User: The target is the cellobiose-specific IIA component of a sugar phosphotransferase system (PTS) from Enterobacterales. The site lies along its helices, and the binder is a nanobody.

Target sequence: MDVFIHISWRAQMFNETSYEELVMGLIVNAGQCKSCAFKALQEARKGNYPASSEQMEASKQAAKAAHAIQTRLIEYDEGEGKIPVHLIMVHAQDHLMTAMLAQELIQEMIALNFPDIR

Starting nanobody: QVQLQESGGGLVQPGGSLRLSCAASGFTFDKYNMYWVRQAPEKGLEWVSTIRGSGKTMYYKDSVKGRFTVSRDNAKNTLYLQMNSLKPEDAAQYYCATLELPWISDFYRGQGTQVTVSS

Backbone model:
């Protein structure tokens, strides 16, 4: 195992650039999750069901990318407060949670209003 | 009304340079951090750079560090991205963006400007 890599993990997670990149990763992917979900609903309303499904898949992929970052943060923190929490991190977490809720609600809206979308 | 308008994209050879501009209006520009993000075809949106409101603190994605320089002119409400030593993997639609605008909970961005890198 490379000791050099292990020595740098904690410093990398807390340095300003790595922190900014992780936070921005959450924000960007949460935004994509929400935007694509709304686009999927919009395409379903137009009757363009292949485009609707494509947009919902893009939304799910963005959610997966954001979740991967979130999982890494949770695992590194270990419930011990190792990850510093600044206002921008709070904003990123709010954005992620609201985007995931929006996606789930939109999925239900599509299923309810367009049962023949298959 | 908040507006962000990117310009300065184009076609350039590998190793070339471009300077992107972003004209901002409708908010107190110098109070907000500004961001450059990009999206290549069939890829997700990717963060490139951050510059804080005062213009004194900048962050870069590792793959562009040393090649890209973000700056802002708060008197002109304009954000810039100087891109040097461009590589094919830098080809994308580039957007300027901001966060935490009142009444807007999302990452707010303009229409973007296309950067194409080909030999």

How do the two meet?

Reply: All structures and binding outcomes here are computed rather than measured. Numbering is sequential along each chain, with no antibody scheme.

The nanobody's framework puts L45 against target V28, and W47 against target E20, E21 and M24. Binder K61 forms a salt bridge with E21, while binder D62 brings a like charge near it. Among the binding loops, Y35 in CDR1 touches target M24, and T50 and Y59 in CDR2 meet target E20. In CDR3, L99 and F107 rest on target I27, and D106 pairs with target K34. This design is the first baseline.

User: What does T50N do to the strength of the complex?

Reply: It is predicted to weaken it, so T50 stays. This CDR2 threonine sits against target E20 and hydrogen-bonds to it. Asparagine can also donate a hydrogen bond, but its different shape and reach may fit poorly. The variant has no reliable modelled placement, so its contacts are unknown.

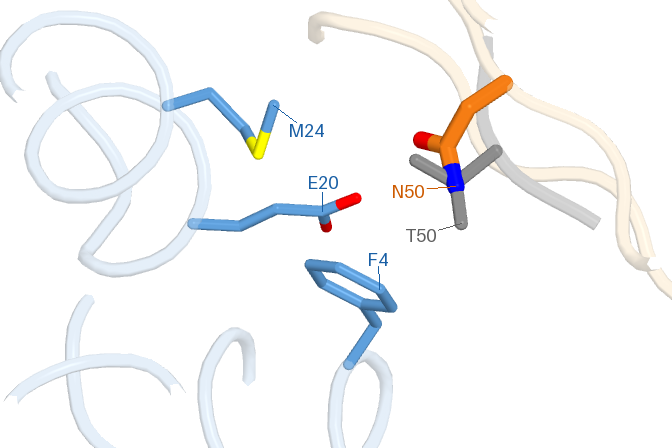
T50N near target F4, E20 and M24, with the old side chain gray, the new one orange and target residues blue. Only one of the repeated predictions is pictured each time, with dashes for its possible hydrogen bonds; the text goes by what most predictions agree on, which may be fewer bonds.

User: Does L99M+D106F leave binding intact?

Reply: Yes, and predicted binding improves greatly, making this the baseline. In CDR3, M99 keeps the leucine's contact with target I27, while position 106 trades its salt bridge to target K34 for packing against target F38. The nanobody shifts: its W47 reaches target V28, its D62 gains a backbone hydrogen bond with target E21, and its T50 leaves target E20. The meeting of aromatic rings is a plausible cause, though this round does not separate the changes.

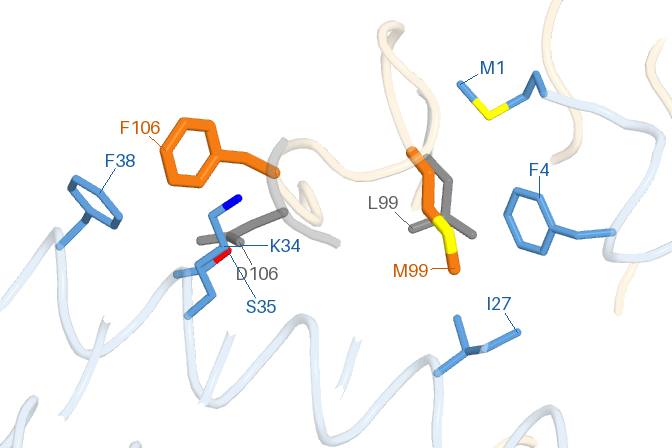
L99M+D106F near target I27, K34, S35 and F38, with the old binder laid onto the new pose.

User: How would you classify the effect of M99Q+E100W on affinity: enhancing, neutral or detrimental?

Reply: Strongly detrimental in the prediction, and the baseline stands. Binder M99 lies against target I27, while its neighbour E100 has no lasting contact. The variant cannot be placed with confidence. A polar amide may suit the greasy I27 poorly, or the bulky tryptophan may disturb CDR3.

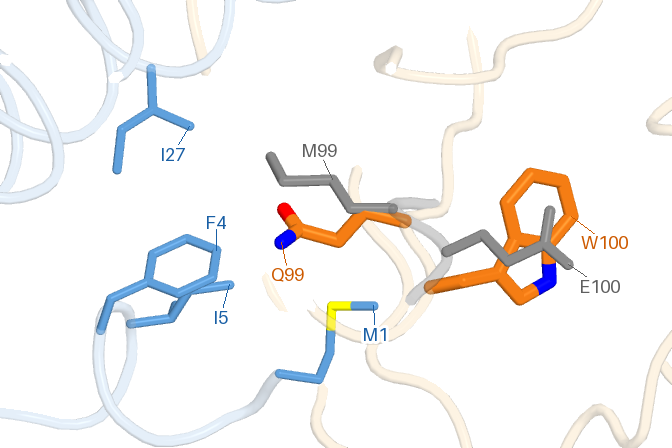
M99Q+E100W laid onto the earlier design's pose, near target M1, F4, I5 and I27.

User: What does W103Y+F107Y do to the complex?

Reply: It weakens the modelled complex, so neither change is kept. CDR3 position 103 has no steady hold on the target with either ring. Binder F107 covers target V28 and G31 and makes a backbone hydrogen bond with S35, whereas tyrosine retains only G31. Its hydroxyl may be awkward on this largely nonpolar patch. A new salt bridge from binder R52 to target D2 apparently fails to compensate.

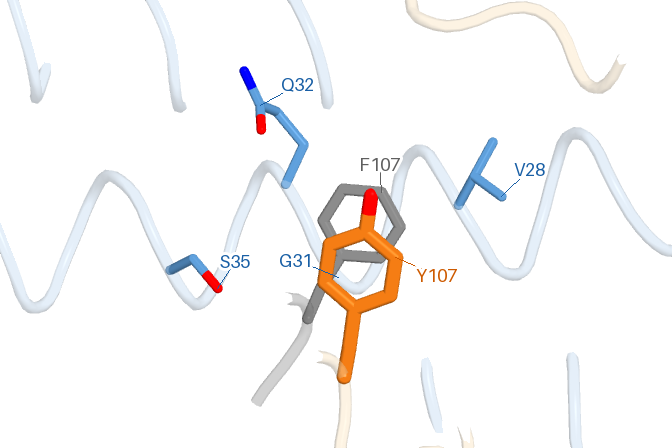
F107Y beside target V28, G31, Q32 and S35.

User: Does binding survive T50V+F106L intact?

Reply: No, predicted binding is badly impaired, and both changes are dropped. Binder T50 only grazes target M24 in this baseline, and valine makes no stable contact. At 106, the ring resting on target F38 gives way to a leucine that just brushes S35. Losing that packing seems the likelier cause, although T50V may contribute.

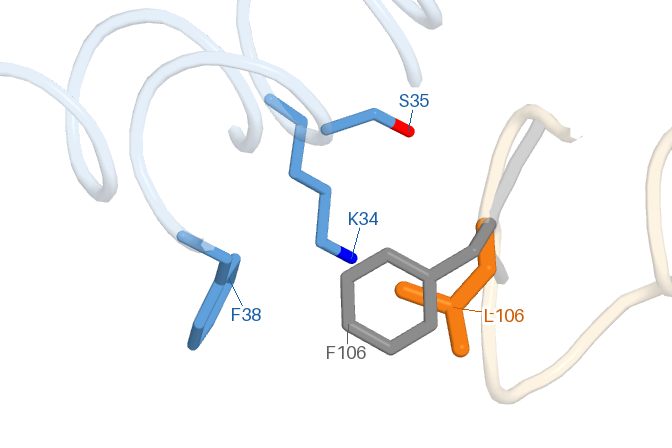
F106L beside target K34, S35 and F38.

User: Is Y32F enhancing, neutral or detrimental for affinity?

Reply: Neutral, as computed, so the baseline keeps Y32. The change removes a hydroxyl from a CDR1 ring that has no persistent contact with the target before or after, which fits the lack of effect.

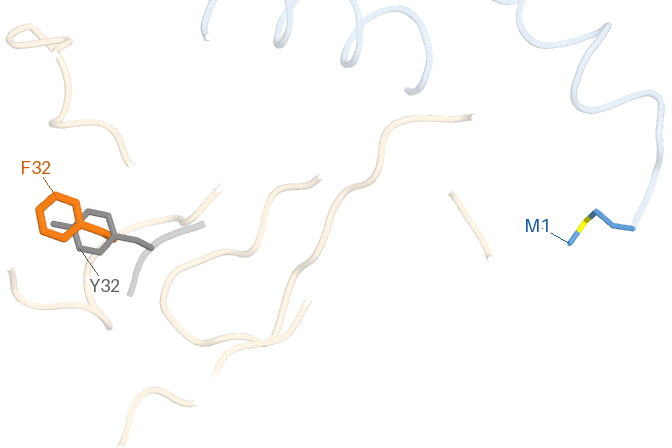
Y32F shown with target M1.

User: What does Y59R do to the strength of the complex?

Reply: It is predicted to strengthen it, and R59 joins the baseline. The CDR2 tyrosine leans on target E20. Arginine preserves that packing and adds a salt bridge, so pairing a positive group with the glutamate probably explains the gain. Elsewhere, binder I104 picks up target I27, and binder W47 lets go of target V28.

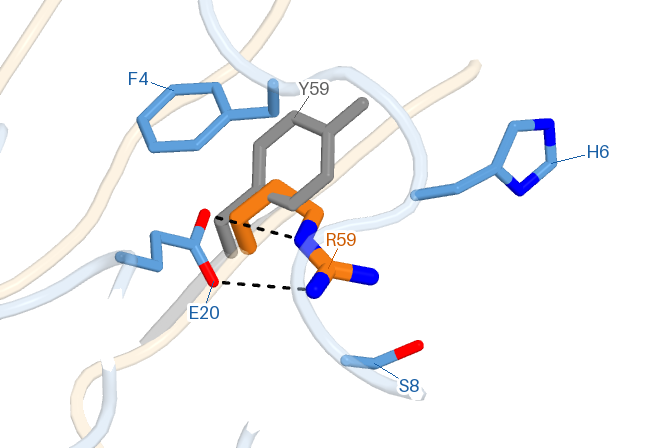
Y59R among target F4, H6, S8 and E20.

User: Does R52H+F107P leave binding intact?

Reply: No, it impairs modelled binding and is set aside. CDR2 position 52 has no regular target partner in either form. Proline at 107 loses the packing on target V28 and G31 and the backbone hydrogen bond with S35. It has no aromatic ring or backbone NH and restricts the loop, any of which could matter. The nanobody shifts, bringing its F106 onto target I27 and V28 as its I104 leaves I27 and H95.

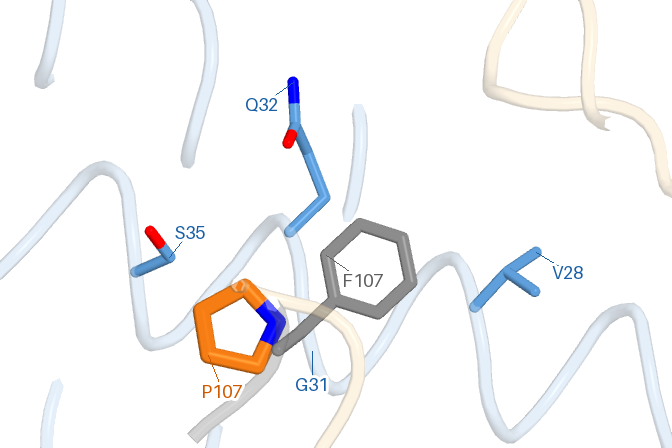
F107P beside target V28, G31, Q32 and S35.

User: How would you classify F107L on its own?

Reply: Neutral for predicted affinity, so F107 stays. Leucine loses target V28 but keeps G31 and the backbone hydrogen bond with S35. Nearby, binder I104 releases target I27 and H95, while binder S105 meets H95. An aromatic ring thus seems dispensable at 107 if a suitably shaped hydrophobic side chain replaces it.

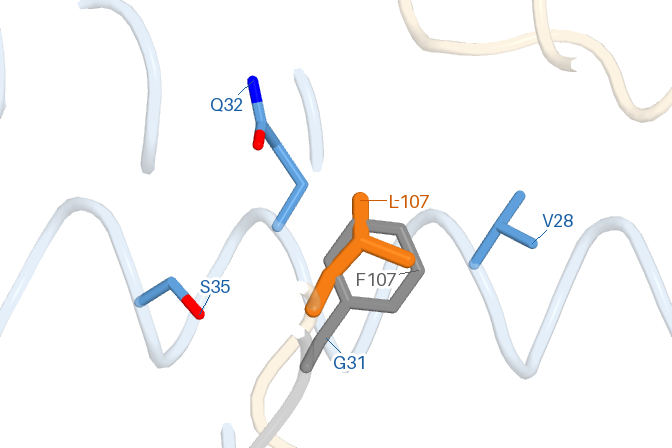
F107L beside target V28, G31, Q32 and S35.

User: What happens to the complex with R59K+F107V?

Reply: It is predicted to become much weaker, and the baseline holds. Lysine at binder 59 maintains both the packing and the salt bridge with target E20. Valine at 107 loses hold of target V28, G31 and S35, and binder I104 also disengages. Shorter than leucine and branched next to the backbone, valine may be unable to reach the helix. That points to F107V, without clearing R59K.

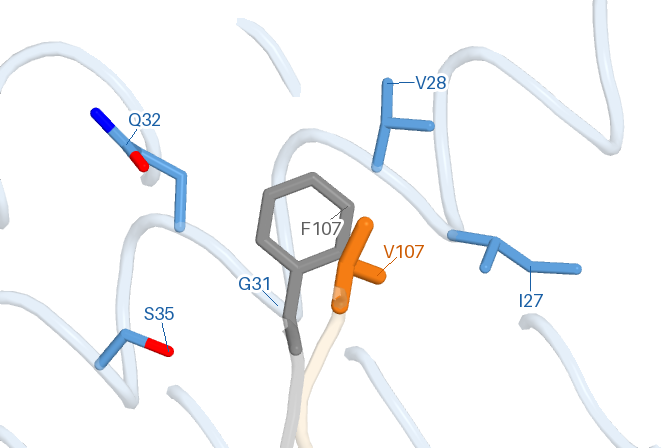
F107V near target I27, V28, G31, Q32 and S35.

User: Does Y35M+L101I leave binding intact?

Reply: Yes, predicted binding is essentially untouched, and neither change is carried forward. In CDR1, Y35 touches target M24, while methionine touches V28 instead, perhaps an even exchange of hydrophobic contacts. CDR3 position 101 has no steady partner either way. Binder I104 loses target I27 and H95 with no evident net cost.

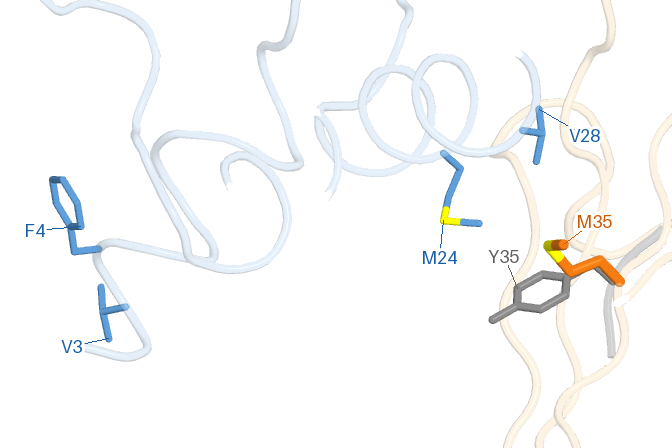
Y35M among target V3, F4, M24 and V28.

User: Is M99F+L101G enhancing, neutral or detrimental?

Reply: Enhancing, by the prediction, and the pair enters the baseline. Binder F99 keeps the methionine's contact with target I27 and extends to H95. Position 101 still makes no lasting contact, but glycine may let CDR3 settle differently. Binder F106 gains target S35 and binder F107 gains Q32, while binder I104 leaves I27 and H95. The broader ring, the freer loop or both could be responsible.

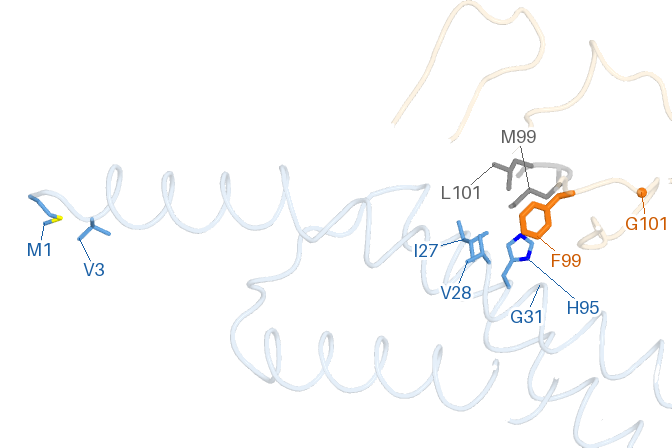
M99F+L101G near target I27, V28, G31 and H95.

User: What does F107Y alone do to the strength of this complex?

Reply: It weakens it in the prediction, so phenylalanine remains. Tyrosine holds target G31, Q32 and the backbone hydrogen bond with S35, but again loses V28. Neighbouring binder F106 also slips off target K34 and S35. Since leucine loses V28 without a clear penalty, the better inference is that accommodating the hydroxyl disturbs this stretch of loop.

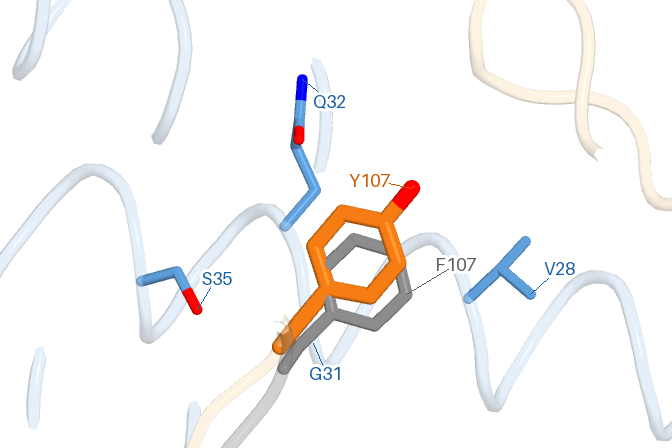
F107Y with target V28, G31, Q32 and S35.

User: Is binding preserved with R59Y+F107L?

Reply: No, computed binding declines, and the baseline is unchanged. Tyrosine at binder 59 gives up target E20, salt bridge included, and lies against F4 and W9. Binder L107 keeps target G31, Q32 and S35 but misses V28, and binder F99 loses target H95. The earlier single changes suggest that the missing arginine matters most, though leucine may behave differently in this baseline.

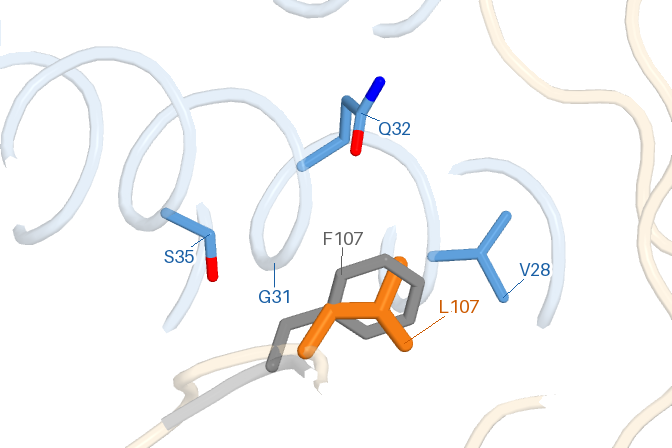
F107L with target V28, G31, Q32 and S35.

User: How would you classify the effect of F106V+F107H on affinity?

Reply: Severely detrimental, as modelled, so both rings stay. Binder F106 spans target K34, S35 and F38, and valine holds none of them. Histidine at 107 only skims target G31, Q32 and S35, without the phenylalanine's packing or backbone hydrogen bond. Binder F99 also loses target H95. A smaller side chain beside a more polar one probably loosens CDR3, but their shares cannot be separated.

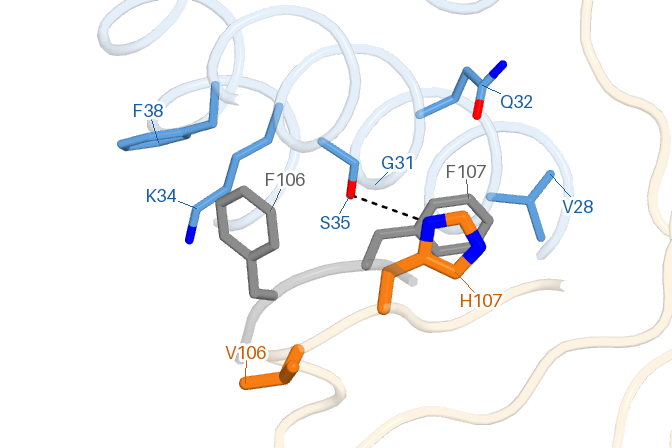
F106V+F107H along target V28, G31, Q32, K34, S35 and F38.

User: What does F99K do to the strength of the complex?

Reply: It is predicted to weaken it greatly, and F99 is retained. The binder's ring lies against target I27 and H95, whereas lysine finds no stable contact. A flexible, charged side chain is costly to bury without an acidic partner, which probably makes it a poor match for this patch.

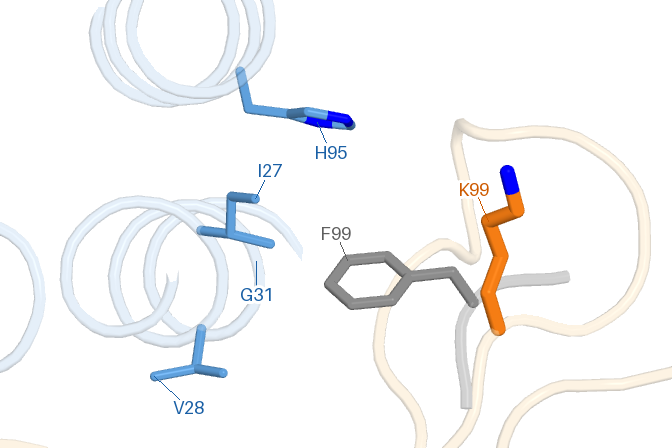
F99K near target I27, V28, G31 and H95.

User: Does I104N+F106W leave binding intact?

Reply: Yes, expected binding is about the same, and the baseline stays as it is. Binder 104 is marginal in both forms, brushing target K34 as isoleucine and H95 as asparagine. Tryptophan at 106 keeps target K34 and F38 while losing S35, suggesting room for a larger aromatic ring without a clear benefit.

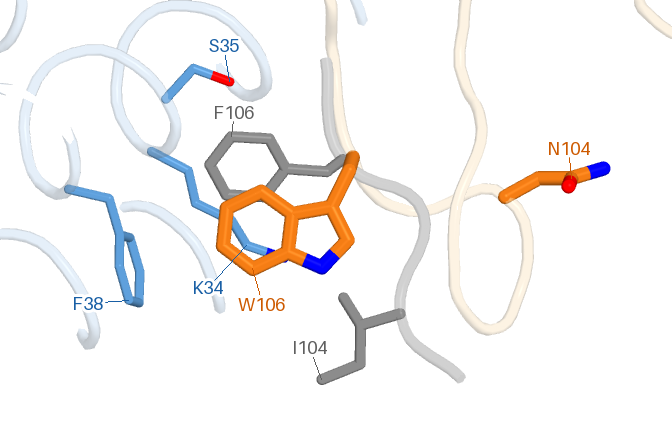
I104N+F106W beside target K34, S35 and F38.

User: Which design comes out best overall?

Reply: The one carrying Y59R+L99F+L101G+D106F relative to the start. Its predicted binding is far better than the starting nanobody's, and its interface is modelled with confidence.

Final sequence: QVQLQESGGGLVQPGGSLRLSCAASGFTFDKYNMYWVRQAPEKGLEWVSTIRGSGKTMRYKDSVKGRFTVSRDNAKNTLYLQMNSLKPEDAAQYYCATFEGPWISFFYRGQGTQVTVSS

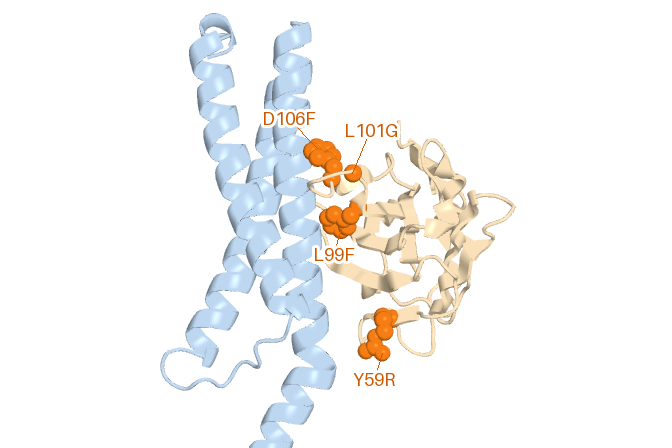
The whole final complex, with the target pale blue, the binder pale orange and the side chains that differ from the start as orange spheres.

User: What does this target want from a binder?

Reply: The predictions favor large hydrophobic CDR3 side chains along the target helix from I27 to F38. Phenylalanine at binder 99 covers target I27 and H95, in a loop that also carries G101. Binder 106 suits an aromatic ring against target F38, with tryptophan apparently tolerated. Binder 107 suits phenylalanine, or leucine in at least one setting, lying over target G31 with a backbone hydrogen bond to S35.

At the acidic end of the site, they favor positive charge, with binder R59 paired to target E20 and binder K61 to E21. The framework supplies further contacts that no round varies: V37, L45 and W47 cover the region around target M24 and V28, while binder Q39 and R109 hydrogen-bond to target Q61 and Q32, respectively.

The predictions argue against asparagine at binder 50, lysine at 99 and tyrosine at 107. With less certainty, because these come in paired changes, they also disfavor glutamine at 99, leucine or valine at 106, and proline, valine or histidine at 107.